The target is a glutaredoxin domain-containing protein from the flowering plants (Mesangiospermae). The site is the surface around its Cys-Pro-Tyr-Cys motif, where exposed proline and tyrosine rings lie among positively charged side chains. The binder is an 88-residue minibinder. All structures here are computed, and every binding outcome is a prediction drawn from them, with nothing measured.

Target sequence: MANSAFVKKTISSHSVVIFSKSYCPYCRRAKAVFKELKQVPYVVELDERDDGGNIQNALSEIVGRRTVPQVFINGKHLGGSDDTVEAYENGELAKLLGIATTEKEDL

Starting binder sequence: GLSEEERARRAAERAQRVIDEYRNNPGVKKSKKFRKQARDAMKEIMKQVIKRLLGEDAAGEVDDFDFDDKNLDFDDMQMMVDDVRAPR

In the starting model, the binder's third helix lays V49, I50, L53 and L54 across target P25, Y26, R28 and R29. Its fifth helix approaches target Y26 through M79, M80 and D83, while binder M46, F65 and F67 gather around target Y23. Binder D73 and D76 pair with target K21, and binder E61 with target R28.

Each variant is built on the best design so far, called the incumbent, and compared with it. All replacements are in the binder.

## Variant 1: V49R/I50T

In the V49R/I50T variant, predicted recognition of the target is far poorer than in the starting design. Binder V49 rests against target P25 and Y26, and its neighbor I50 against P25. With both replaced, the model finds no reliable placement for the binder. A long, charged arginine and a polar threonine plausibly make a poor cover for these rings, though their effects cannot be separated here.

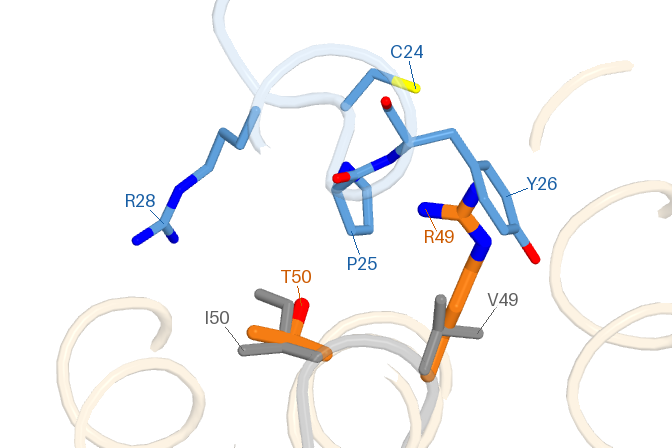
V49R/I50T laid onto the earlier pose near target P25 and Y26, with old side chains gray, new ones orange and target residues blue. In every panel, a dashed line is a polar contact in that particular model; some don't hold up in repeat predictions, and the text doesn't count them.

## Variant 2: V49F/M79T

V49F/M79T greatly hurts predicted binding. The incumbent meets target Y26 with both V49 and M79, and the methionine also reaches target T67. The variant has no dependable pose. Phenylalanine may be too bulky for the valine's place, threonine may be too short to stand in for methionine, or both may be true.

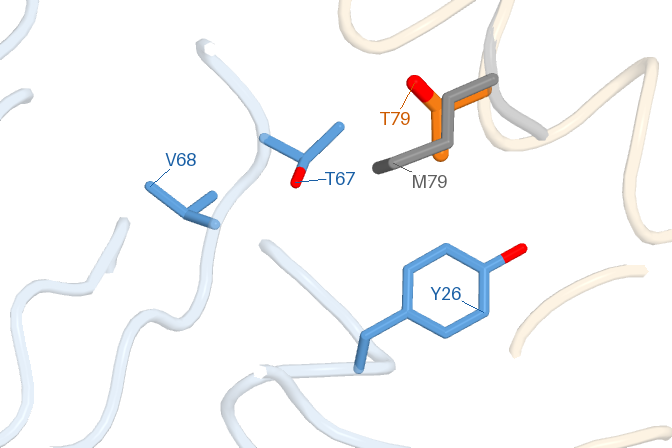
M79T laid onto the earlier pose beside target Y26, T67 and V68.

## Variant 3: L53K

The L53K variant is likely to bind the target far less avidly than the incumbent. Binder L53, on the third helix, spans target P25, Y26 and R29, and this single replacement leaves the docking uncertain. The probable cost is that lysine gives up a branched hydrophobic surface and brings a positive charge close to the target's arginine.

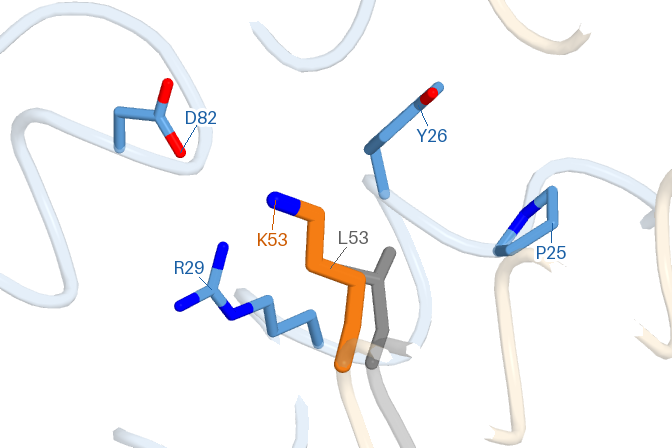
L53K with target P25, Y26, R29 and D82.

## Variant 4: F65V/N71Y

With F65V/N71Y in place, the target is predicted to be engaged worse than by the incumbent. Both positions lie in a binder loop, where F65 leans on target Y23 and N71 only grazes Y23 and D47. No trustworthy pose emerges. Valine may fall short of the tyrosine that the phenylalanine reaches, but the added bulk at 71 could also be responsible.

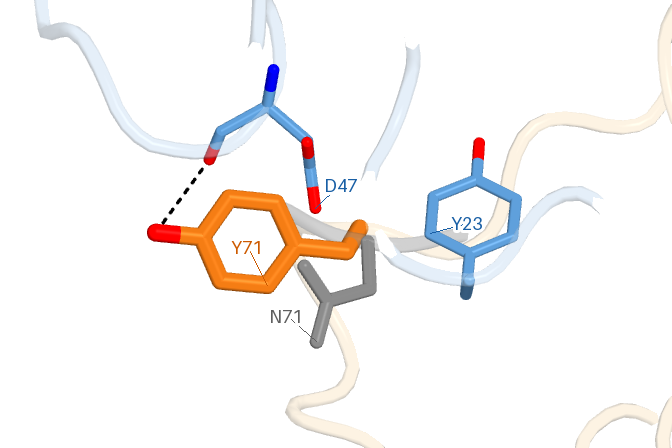
N71Y near target Y23 and D47.

## Variant 5: L54F

In the L54F variant, predicted recognition of the target improves over the incumbent. Binder L54 lies against target R28 and R29. Phenylalanine keeps those contacts and extends to target P25. An aromatic face suits both the flat ends of arginines and a proline ring, so the gain probably comes from covering this patch more fully. L54F is carried forward.

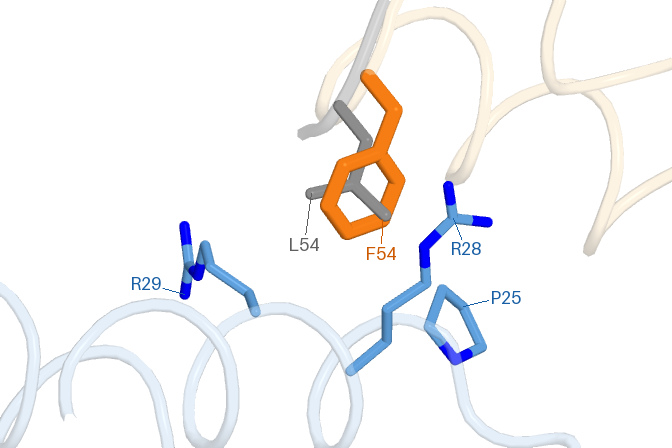
L54F beside target P25, R28 and R29.

## Variant 6: L53R/M79L

L53R/M79L sharply hurts predicted binding. It alters the leucine that covers target P25, Y26 and R29 along with the methionine that touches Y26 and T67, and the binder can no longer be placed with confidence. The earlier lysine result makes a positive charge at 53 the main suspect. The effect of M79L alone remains unknown.

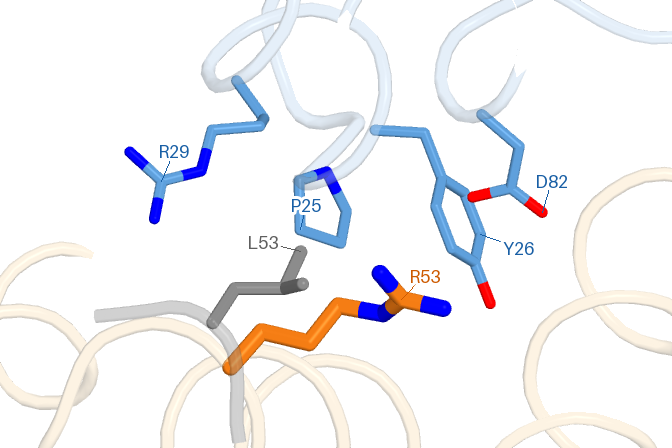
L53R with target P25, Y26, R29 and D82.

## Variant 7: N71G/D83L

The N71G/D83L variant is likely to bind much less avidly than the incumbent. In the incumbent, binder N71 makes a backbone hydrogen bond to target Y23, while D83 on the fifth helix both touches target Y26 and hydrogen-bonds to it. The variant's pose is unresolved. Leucine cannot supply that side-chain bond, and glycine may loosen the loop, so either could contribute.

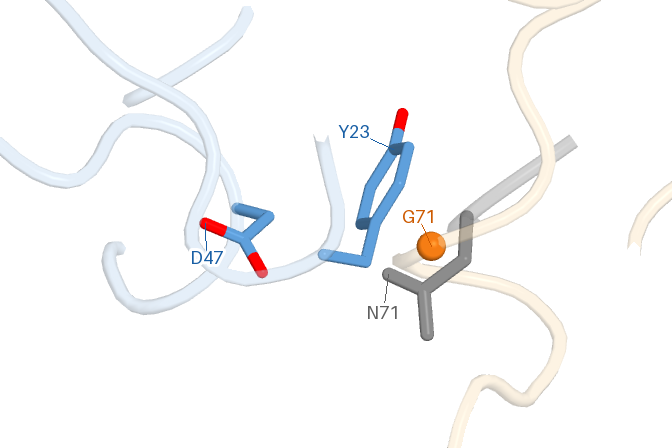
N71G near target Y23 and D47.

## Variant 8: V49F/E61Y

With V49F/E61Y in place, modelled engagement of the target is far worse than the incumbent's. Binder V49 sits on target P25 and Y26, and E61 on the fourth helix forms a salt bridge with target R28. Again there is no reliable pose. Tyrosine removes the charge needed for that bridge, but V49F has now appeared in two heavy losses, which hints at crowding at 49.

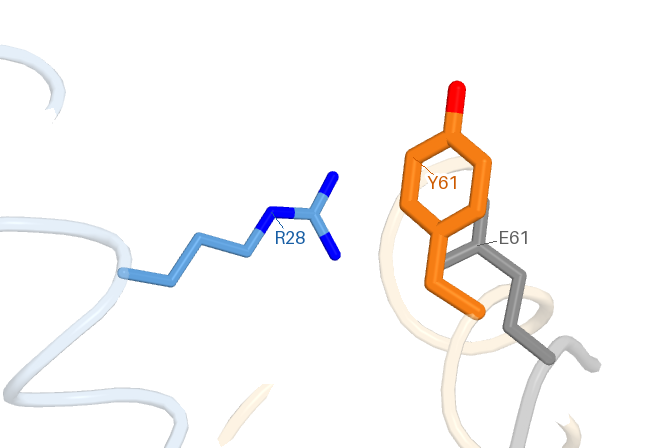
E61Y laid onto the earlier pose beside target R28.

## Variant 9: D64K

In the D64K variant, predicted recognition is about equal to that of the incumbent. Position 64, on the fourth helix, has no lasting contact with the target as either aspartate or lysine, which probably explains why reversing its charge matters so little. The replacement is not kept.

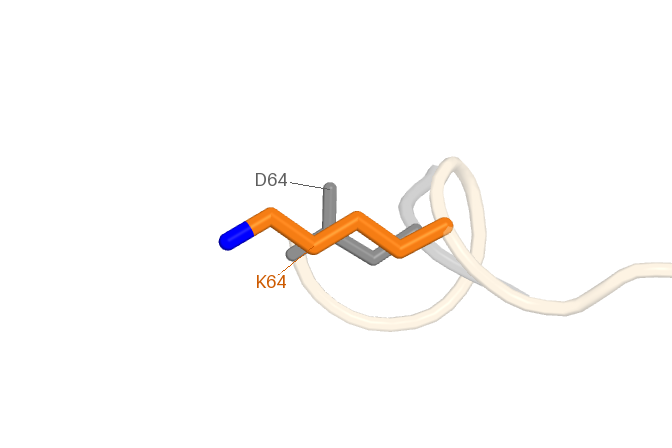
D64K, with no target residue close enough to be drawn.

## Variant 10: N71H/D76M

N71H/D76M helps predicted binding. Histidine at 71 retains the backbone hydrogen bond to target Y23 and adds close contact with that tyrosine. On the fifth helix, D76 gives up its salt bridge to target K21 and its hydrogen bond to Y23, and the methionine instead nestles against K21, Y23 and C24.

A flexible nonpolar chain can fit along a lysine's hydrocarbon stem, an aromatic ring and a cysteine, and the new packing seems to outweigh the lost polar bonds. Neither replacement can take sole credit, and both join the incumbent.

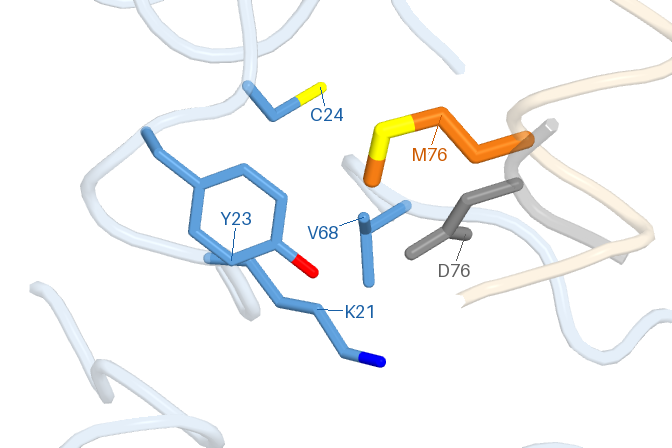
D76M among target K21, Y23, C24 and V68.

## Variant 11: M42W/D83I

The M42W/D83I variant is likely to bind far less avidly than the incumbent. Binder M42, on the third helix, contacts target Y23 in the incumbent, and D83 hydrogen-bonds to Y26. The model cannot settle on a pose for the variant. Tryptophan may crowd Y23, while isoleucine, like leucine before it, removes the polar partner of Y26. Both losses involving 83 point toward keeping aspartate, though neither isolates it.

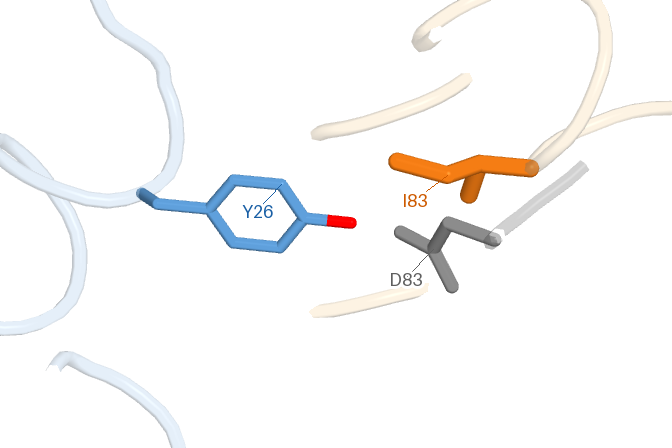
D83I beside target Y26.

## Variant 12: V49Y

With V49Y in place, the target is predicted to be engaged far worse than by the incumbent. Valine touches both target P25 and Y26, whereas tyrosine touches only P25, and the binder docks differently. This lone replacement suggests that the position has little spare room, a reading that also fits the arginine and phenylalanine variants.

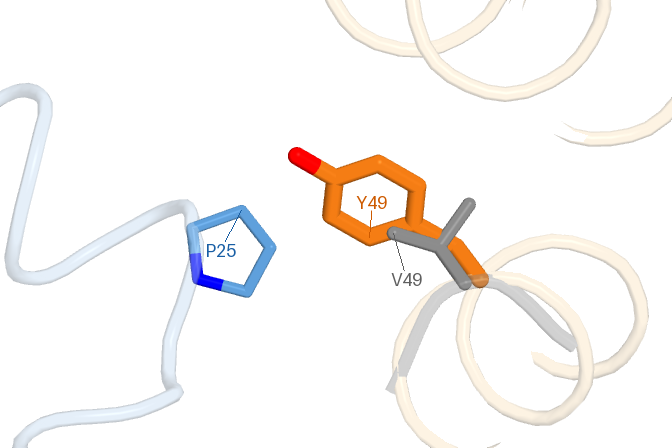
V49Y near target P25, with the old binder laid onto the new pose.

## Variant 13: I50T/D68T

In the I50T/D68T variant, predicted recognition improves over the incumbent. Binder I50 rests on target P25, while threonine only brushes P25 and R28. Loop position 68 has no consistent target contact before or after. The contacts do not explain the gain, and both replacements are carried forward.

Threonine at 50 is evidently acceptable in this setting. That shifts suspicion for the first variant toward V49R, although the surrounding binder has since changed.

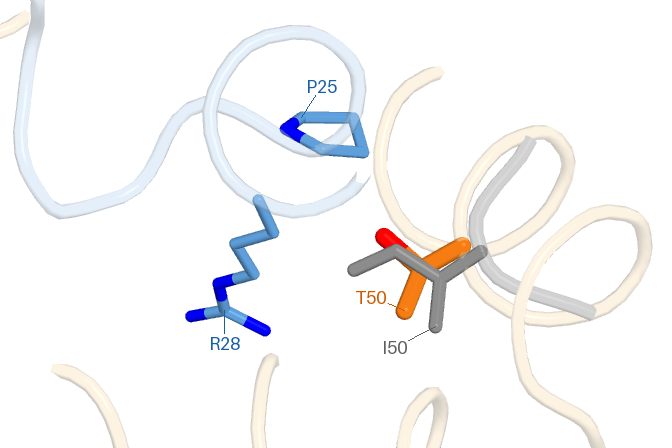
I50T near target P25 and R28.

## Variant 14: G1S/D64K

G1S/D64K makes little difference to predicted binding. Neither the binder's first residue nor position 64 holds a stable contact with the target, before or after replacement. The result agrees with that of D64K alone, and the incumbent stands.

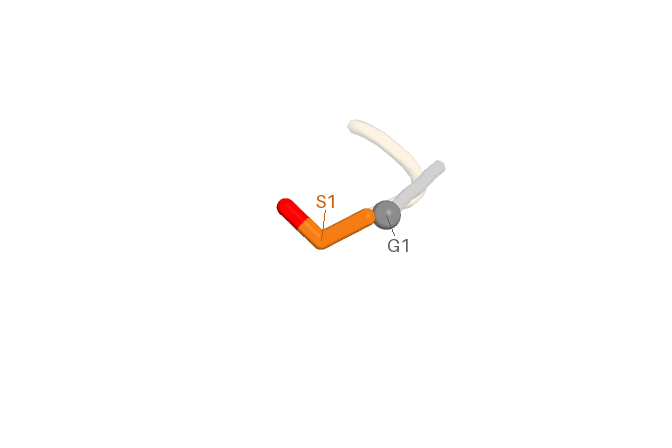
G1S, with no target residue close enough to be drawn.

## Variant 15: M42I/M76E

The M42I/M76E variant is likely to bind much less avidly than the incumbent. Position 42 loses what is by now only a faint contact with target Y23. Glutamate at 76 still lies against target K21, forms a salt bridge with it and hydrogen-bonds to Q56, but it abandons the methionine's contacts with Y23 and C24.

Elsewhere, binder D73 gains a salt bridge to target R66, while F67 loses its contact with Y23 and H71 its backbone bond to the same residue. The new polar bonds apparently cannot make up for uncovering Y23. This is consistent with the earlier gain when methionine replaced aspartate, though M42I may share the blame.

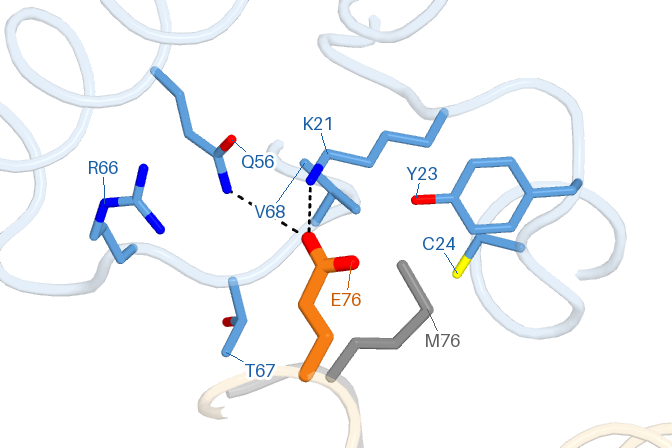
M76E with target K21, Y23, C24, Q56, R66, T67 and V68.

## Variant 16: F67L/M79P

With F67L/M79P in place, the target is predicted to be engaged about as well as by the incumbent. Leucine at 67 loses the phenylalanine's contact with target Y23. Proline at 79 exchanges packing against target Y26 and T67 for a backbone hydrogen bond to Y26. Binder M80 picks up target P25 as M46 and F54 lose it. These shifts may offset one another, suggesting some latitude at 67 and 79. Neither replacement is kept.

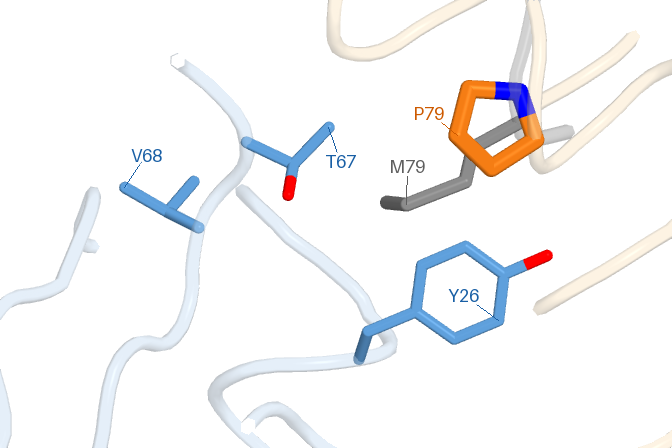
M79P beside target Y26, T67 and V68.

## Variant 17: F54D/D75S

In the F54D/D75S variant, predicted recognition is poorer than in the incumbent. The phenylalanine's broad contact with target P25, R28 and R29 shrinks to a glancing touch on R28. On the fifth helix, D75 loses its salt bridge to target R66, and serine only skims R66 and T67. A new hydrogen bond from binder D73 to target Q56 does not compensate.

Aspartate might seem a natural partner for the arginines, yet it forms no salt bridge from 54. Covering them seems more useful, although the lost bridge at 75 could also account for the decline.

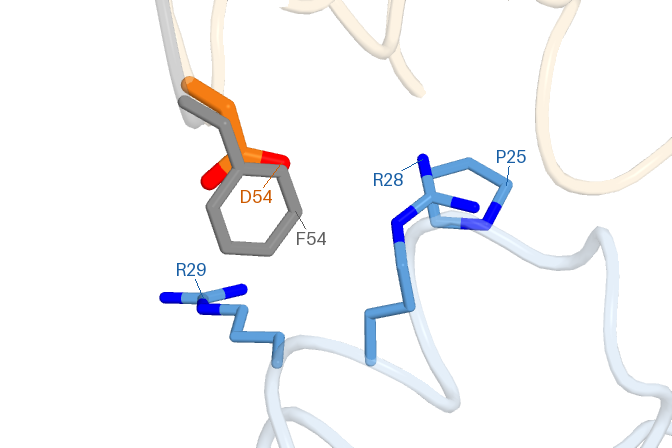
F54D near target P25, R28 and R29.

## Variant 18: L53S/D75S

L53S/D75S severely hurts predicted binding. It removes both the leucine spanning target P25, Y26 and R29 and the aspartate paired with R66, and no credible pose results. D75S also occurs in the preceding, milder loss, so L53S is the likelier source of the extra damage. Because serine is uncharged, the common thread at 53 appears to be the loss of leucine's hydrophobic fit.

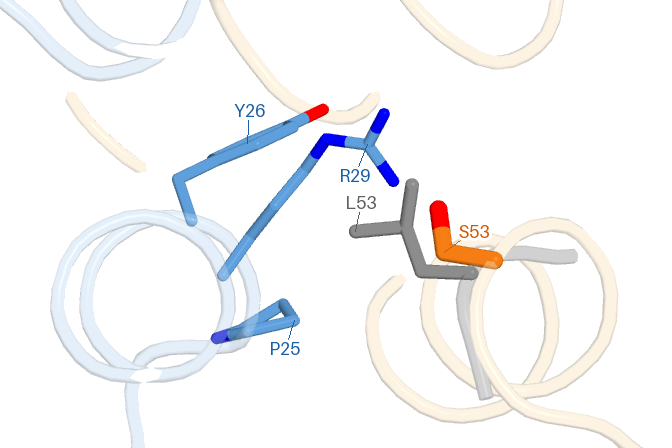
L53S laid onto the earlier pose beside target P25, Y26 and R29.

## The resulting design

The best design overall is variant 13, which carries I50T/L54F/D68T/N71H/D76M relative to the start. It is predicted to bind far better than the starting design, and its interface is modelled with confidence.

Final binder sequence: GLSEEERARRAAERAQRVIDEYRNNPGVKKSKKFRKQARDAMKEIMKQVTKRLFGEDAAGEVDDFDFTDKHLDFDMMQMMVDDVRAPR

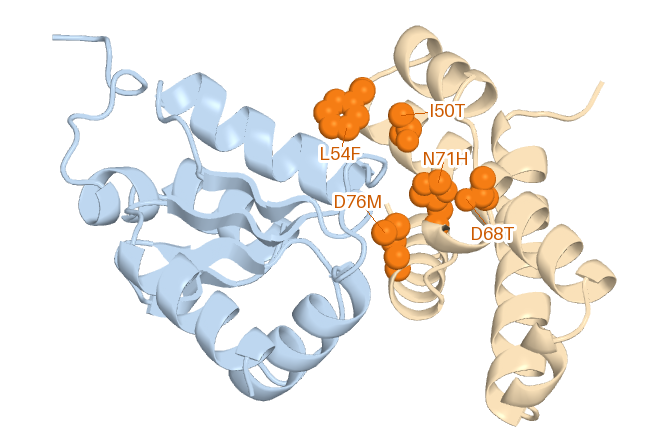
The whole final complex, with the target pale blue, the binder pale orange and side chains that differ from the start shown as orange spheres.

## What this target wants

The predictions favor a close hydrophobic fit over target P25 and Y26, with a small nonpolar valine at binder position 49 and leucine at 53. Single replacements at each are predicted to be very costly. At 54 they favor an aromatic ring that reaches P25 while lying against R28 and R29. Binder M79 and M80 add to the cover on Y26, and D83 gives it a hydrogen-bond partner that appears worth keeping.

Around target Y23, the favored arrangement combines binder M46, F65, F67 and H71 with a flexible nonpolar M76 that also meets K21 and C24. The evidence for H71 and M76 comes from paired replacements, and 67 and 79 appear to allow some change. Acidic side chains sit at the rim, with D73 facing target K21 and D75 facing R66.

The predictions argue against large side chains at 49 and charged or small polar ones at 53. With less certainty, they also disfavor nonpolar replacements at 83 and acids at 54 or 76, where broad packing seems more valuable than a charge matched to the target's.